User: An arginine on a helix marks this site on a thioredoxin-like fold domain-containing protein from Alphaproteobacteria. The binder is a nanobody, numbered sequentially along its chain.

Target: MAPASKERRVNKLFNAAAIAAATLFAASAASAQESEAPATNPGIERPGDRAIGDADAPLVLIEYASVACPHCAHWYEQNWPMVSDEFIDTGEVRFILREMLTGEPRLAMAGFLTARCADPELYYDAIHLLFDEQRAIFEAARDGGPRDQYVEIAAALGMNEREFDACLENQEMLNLVIADHEQAIADGVNGTPSFFFNGVQVDSRPAGEPPVFVWHADGEPLMIDGEMVSANADADSFRRIILHFLTQAGE

Starting binder: QVQLQESGGGLVQAGGSLRLSCAASGSIFSGNVEGWYRQAPGKQRELLASIVTPNATFYADSVKDRFTISRDNAKNTVYLQINSLKPEDTAVYYCNSFPFGGLIWLDSYWGQGTQVTVSS

Co-folded model of the target and the binder:
Amino acid sequence: MAPASKERRVNKLFNAAAIAAATLFAASAASAQESEAPATNPGIERPGDRAIGDADAPLVLIEYASVACPHCAHWYEQNWPMVSDEFIDTGEVRFILREMLTGEPRLAMAGFLTARCADPELYYDAIHLLFDEQRAIFEAARDGGPRDQYVEIAAALGMNEREFDACLENQEMLNLVIADHEQAIADGVNGTPSFFFNGVQVDSRPAGEPPVFVWHADGEPLMIDGEMVSANADADSFRRIILHFLTQAGE
Amino acid sequence: QVQLQESGGGLVQAGGSLRLSCAASGSIFSGNVEGWYRQAPGKQRELLASIVTPNATFYADSVKDRFTISRDNAKNTVYLQINSLKPEDTAVYYCNSFPFGGLIWLDSYWGQGTQVTVSS
């Protein structure tokens, strides 16, 4: 009936207990090692961000996103051509994706490792390909595992299967992805997609009766030309928000 | 090399609870993620829950709010707490590891699993 039962080795429990005892034994020094990361400003560009667009662009747009988040893939599908063609390529917007492990976190991790292992100039190509393939990855994960989908994506990014396997074995990089996710949580970013325009959080919230979703800036309804902006997912609405913040940056 | 053993299933009345366990050997938690699946007779296998960290988890809509995944690093064990059980939850429950650095056993760890049977 049952497969061969393997008891967990008692030595691993002792090692974990010894680690806990060691932190107690070195209480004065070890206490700082267990502190949660201090909160930082989620809307400000940081050293090490993977940015696209002109470094001197008047508007920095930060998106907290997961490649395993269906809402993130939907936003990308509806908005990315407009944002890229009309604002990034023109030098008006600098775009930064901040990685979070929302949605199915194992698939988010595999995707972000794949993107991080590509040549740096291909990072956003990798992210976009992962969004394009998200549905196929979800379907494959249900039926037997999404390995072939990720291997195919990695190959499009210039990695053979051995390089891809080595990428997924990179413990240091895996820990950095986790740390970035935990930092976003510590910074008060509670879900994806979350947007920051020159440090101002822009999110969709219900308003009115019956409630409809409209965009808010730092918790206040965003008013453009005296009107609220519908948060229905279309490029026209998001373009108006970009133009609004570009006008403010030009003041 | 990760070896996984499911336990904690059994017969339970509707509305009841069980705690399923997945003991792992030869793995480390920093490099491994864990998922719980189930397969009822004649149905496709479905993902129920997965965890990378306590702040990075997933739950299928069918079990959200009733099931909780957790990991005990000291015991090298992953748990699935399954509450408010319904006859529709009757299935064989499997855990798997999606260790980074070898995806080859994501499919191959569909051993015997642990049977959960919910009576009305």

How do they meet?

Expert: All structures and outcomes here are computed, and none is confirmed by experiment. That arginine, target R106, hydrogen-bonds to binder Y37 and N96 and lies against binder V33, S50 and V52. The binder's CDR2 also hydrogen-bonds to target E104, H181 and E182, while CDR3 reaches target P146 and L168.

User: How does predicted binding shift, if at all, with G35T, V52I and F100G?

Expert: It shifts downward. In CDR2, I52 keeps target P105 and I178 but loses R106. In CDR3, G100 has no side chain and only skims the target, while T35 in CDR1 grazes R106 as the glycine does. The pose moves, and reduced packing around the arginine may be the cost.

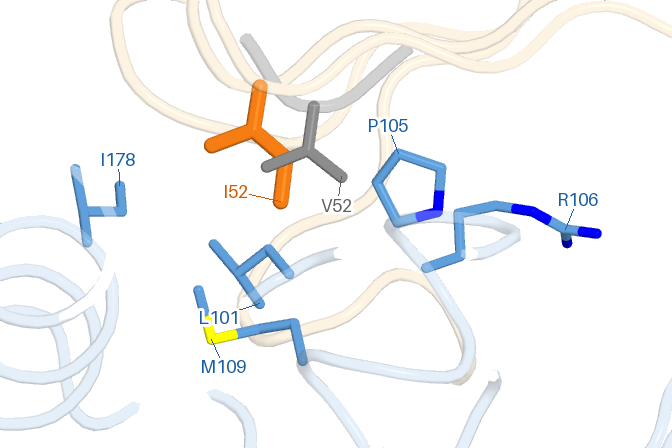
V52I near target P105, R106 and I178, with the old side chain gray, the new one orange and target residues blue. The close-ups each come from a single predicted structure, whose polar contacts are dashed; the text counts only contacts that most of the models share.

User: Do A56T and F100Y make a better or a worse binder?

Expert: A far worse one, by prediction. Binder T56 in CDR2 adds target H181 to its L101 contact, and Y100 settles on target M109 and L174. But the binder shifts, parting its V52 from target R106 and its T53 from target I178 and E182. Those losses may outweigh the gains.

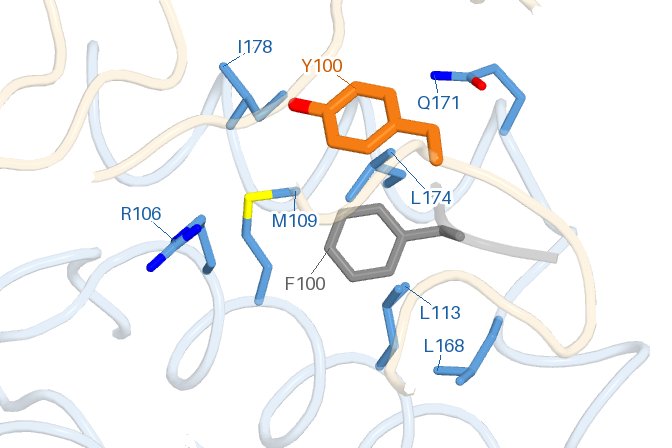
F100Y among target M109, L113, L168 and L174.

User: Give me a call on V52Q with G101D: keep, cut or indifferent?

Expert: Cut; predicted binding worsens greatly. Binder Q52 retains target P105 but gives up R106 and I178 as the pose moves. In CDR3, D101 sits marginally against target E169. A polar amide on a largely nonpolar patch and an acid beside an acid are both plausible causes.

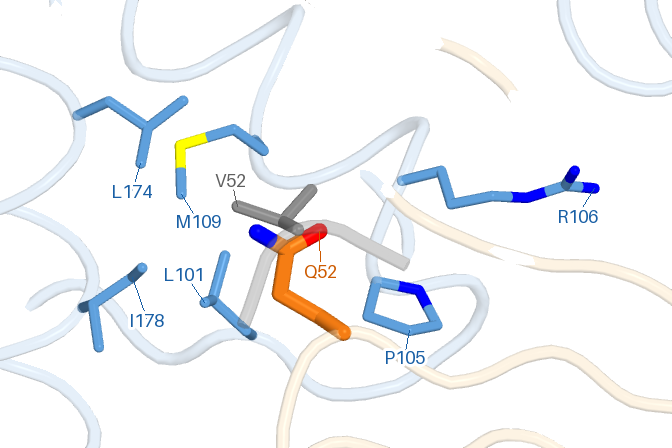
V52Q beside target P105, R106 and I178.

User: Are S30M and V33Y, both in CDR1, expected to increase affinity?

Expert: No, a decrease is expected. Binder position 30 makes no lasting contact either way. Y33 stays on target R106 and adds a hydrogen bond to E104, but in the shifted pose binder Y37, S50 and V52 lose their hold on R106. The ring may crowd the arginine's surroundings.

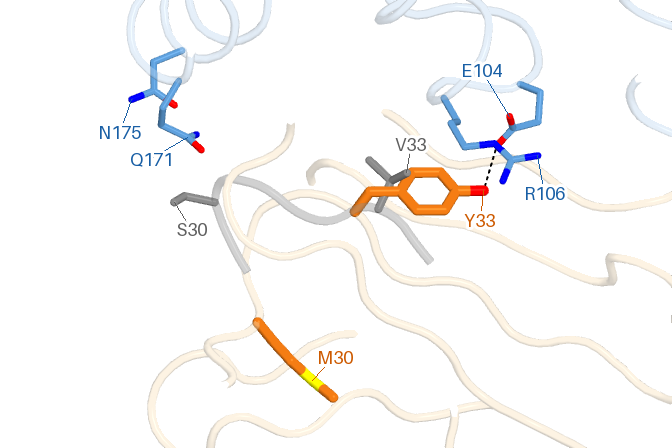
V33Y and S30M, with target E104, R106, Q171 and N175.

User: Do G31N and W105F make this a weaker binder?

Expert: Not weaker; stronger, the model predicts. Neither original residue holds a stable contact. Now N31 in CDR1 brushes target Q171 and L174, and F105 in CDR3 rests on target P146. Aromatic rings pack well against proline, which may help, though the substitutions are not tested apart. Both enter the working design.

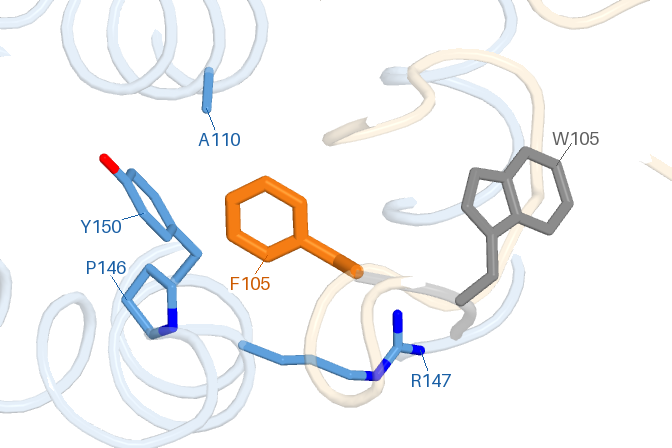
W105F near target P146 and R147, with the old binder overlaid on the new pose.

User: Which way do S30E and G101S move predicted binding?

Expert: Downward. In the working design, binder S30 hydrogen-bonds to target Q171, which E30 only grazes. Binder S101 presses on target E169 more than the glycine does, and the pose shifts. The lost bond may matter, as may the loss of glycine's flexibility in CDR3.

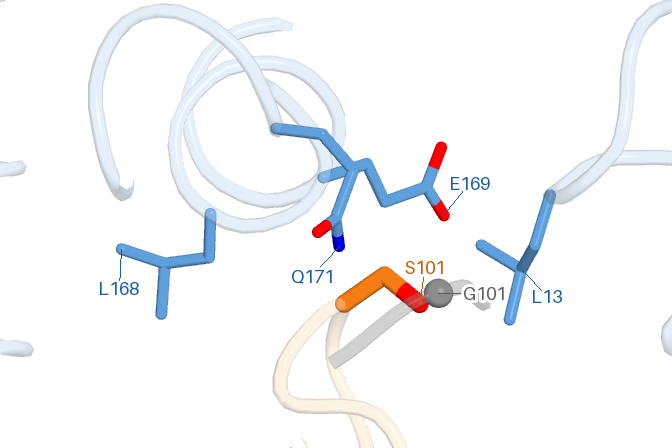
G101S near target L168, E169 and Q171, with the old binder overlaid on the new pose.

User: Is the mutant with S50I and T53K, both in CDR2, better or worse?

Expert: Far worse, as modelled. Binder I50 packs on target P105 and R106 but has no hydroxyl to bond with E104. K53 trades the threonine's I178 packing and E182 hydrogen bond for a glancing touch on target N175. The pose moves, and binder V33 and V52 leave R106. Short hydroxyl side chains seem to suit this pose better.

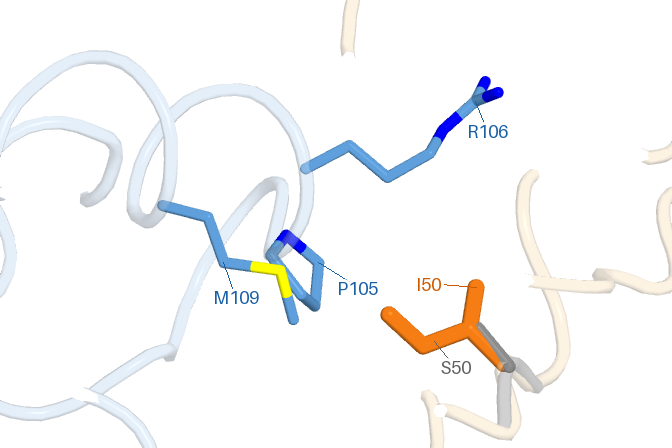
S50I against target P105 and R106, with the old binder overlaid on the new pose.

User: Keep or cut F100L with L106V?

Expert: Cut; computed binding worsens. Binder F100 lies on target L168 and L174, whereas L100 keeps L168 and swaps L174 for M109 and A110. Further along CDR3, binder L106 packs on target P146 and R147, but V106 only skims G144 and G145. Both smaller side chains may fill their places less well.

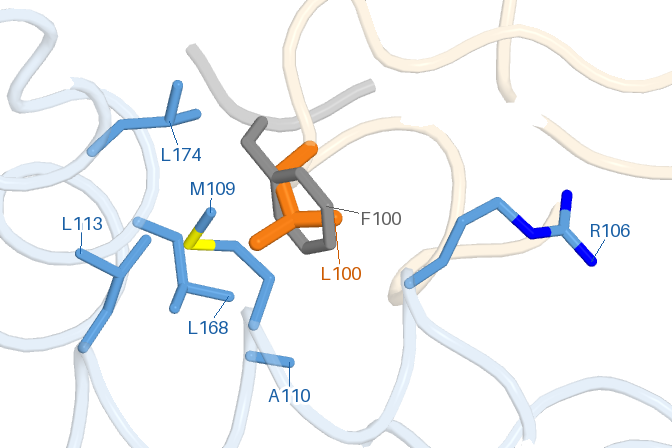
F100L among target M109, A110, L168 and L174.

User: Should A56L, N96T and F105A raise affinity?

Expert: No, a large decrease is expected. Binder L56 contacts target L101 and H181, just as the alanine does. In CDR3, T96 loses a faint contact with target R106, and A105 moves from target P146 to R147. Binder S50 and V52 also slip off R106 as the pose changes, so blame is hard to assign.

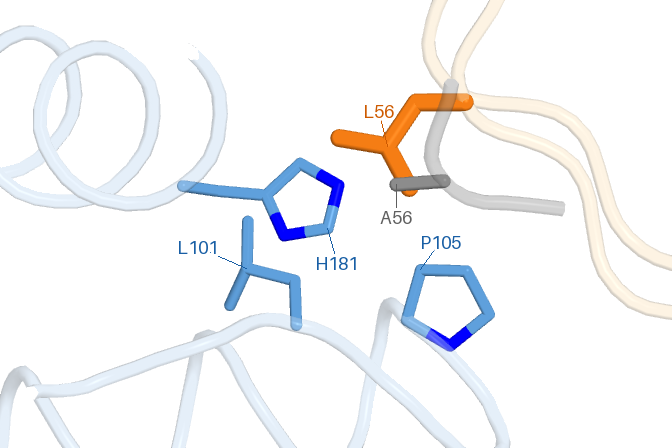
A56L beside target L101, P105 and H181.

User: Do F98R and G102R in CDR3 weaken binding?

Expert: Yes, the prediction is a weaker binder. Binder F98 packs on target R106, while R98 finds no stable partner, perhaps because like charges repel. Binder R102 loses the glycine's marginal contact with target E169 and forms no salt bridge.

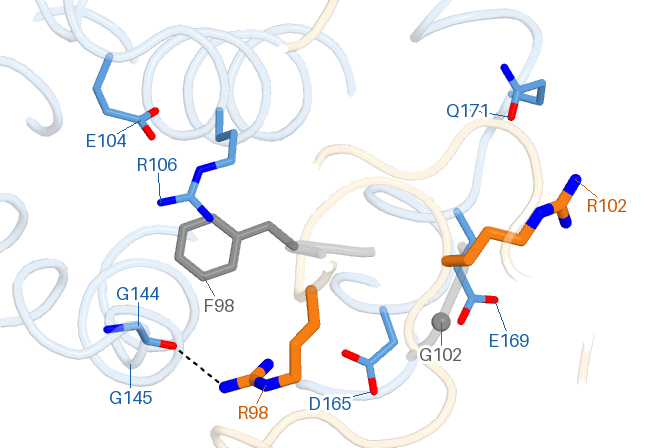
F98R and G102R, with target E104, R106, D165 and E169.

User: How does binding shift when G102R is paired with N55T?

Expert: Predicted binding stays about level, and neither is carried forward. In CDR2, T55 keeps the backbone hydrogen bond to target H181 and replaces the asparagine's E182 contacts with a further bond to H181. Binder R102 just brushes target E169. Its apparent tolerance here points to F98R as the likelier problem in the previous mutant.

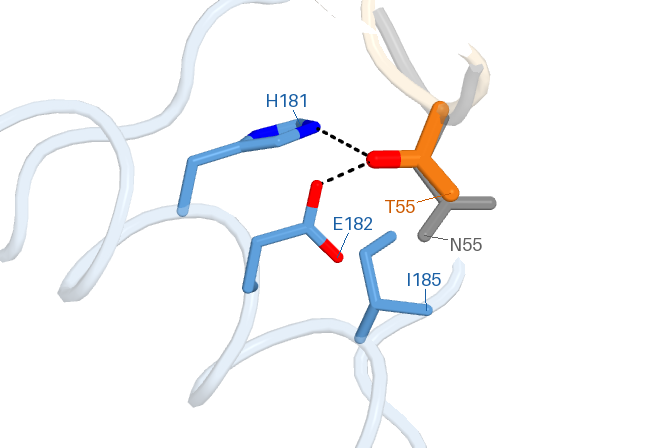
N55T beside target H181, E182 and I185.

User: Better or worse with N55K and L106Y?

Expert: Worse, by prediction. Binder K55 keeps the backbone bond to target H181 and leaves E182 for a salt bridge with E36 and packing on I185. Binder Y106 loses the leucine's hold on target P146 and R147, and binder A56 leaves H181. Both mutants that replace binder L106 lose that packing and fare worse, suggesting that it matters.

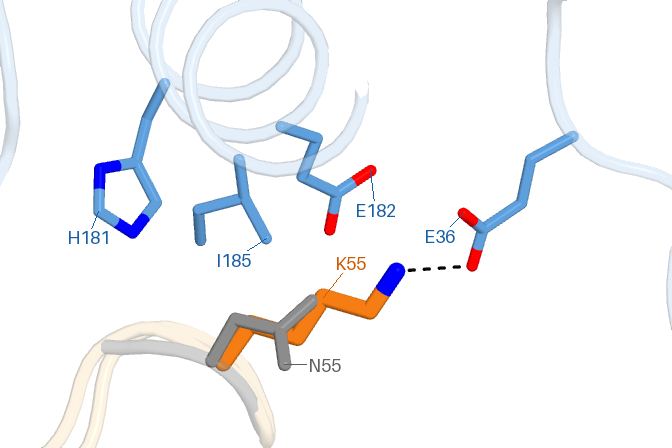
N55K among target E36, H181, E182 and I185.

User: What is the call on V33A, A56I and F100W?

Expert: Keep; predicted binding improves, and all three join the working design. Binder A33 still packs on target R106 and adds a backbone hydrogen bond, perhaps because a smaller side chain allows a closer approach. I56 extends from target L101 and H181 to P105 and I178. W100 leaves target L168 but spans M109, A110, L113 and L174, a nonpolar patch suited to a broad ring.

The pose shifts, bringing binder framework residues Y37, Q44 and R45 onto target R142, while Y37 gives up its R106 bond and binder V52 and T53 leave I178. No substitution can claim the gain alone.

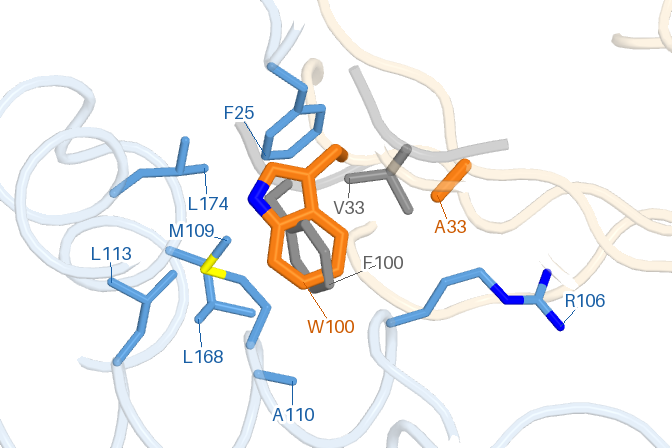
F100W and V33A, with target R106, M109, A110, L113 and L174.

User: Is an increase in affinity expected from F98M and S108T in CDR3?

Expert: Yes, an increase is expected, and both are kept. Binder M98 retains target R106 and P146 but drops L107. T108 loses the serine's hydrogen bond to the backbone of target G144 and only skims that loop. Elsewhere, binder V52 gains target M109, W100 gains I178 and W110 gains G144, while binder S50 and V52 leave R106 and N31 loses a bond to Q171. These mixed changes do not clearly explain the improvement.

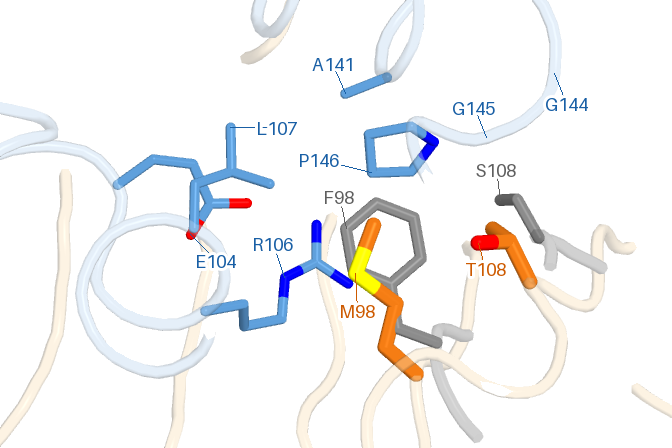
F98M and S108T, with target R106, L107, G144 and P146.

User: Which design is best overall, and what does this target want?

Expert: The best carries G31N, V33A, A56I, F98M, F100W, W105F and S108T. It is predicted to bind far better than the start, with a confidently modelled interface.

Final binder: QVQLQESGGGLVQAGGSLRLSCAASGSIFSNNAEGWYRQAPGKQRELLASIVTPNITFYADSVKDRFTISRDNAKNTVYLQINSLKPEDTAVYYCNSMPWGGLIFLDTYWGQGTQVTVSS

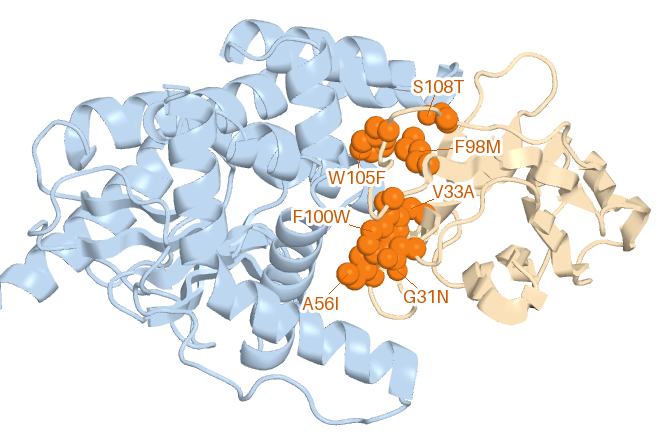
The final complex, with the target pale blue, the binder pale orange and side chains that differ from the start as orange spheres.

The predictions favor surrounding target R106 with uncharged partners: a small residue at binder 33 whose backbone bonds to it, a hydrogen-bonding N96, and a nonpolar side chain at 98. Beside it, binder S50 offers a hydroxyl to target E104, while binder V52, I56 and F58 cover target P105.

They also favor a broad ring at binder 100 over target M109, L174 and I178, and phenylalanine at binder 105, which ends up on target A110 and L168. Binder framework residues Y37, Q44, R45 and W110 gather around target R142. Nonpolar character or size alone seems insufficient, since leucine at binder 56 and tyrosine or leucine at 100 appear only in poorer mutants.

Because the substitutions come in groups, the cautions are inferences. The predictions lean against a bulky ring at binder 33, a positive charge at 98, and replacing binder S50, V52, T53, G101 or L106 with the residues tried here.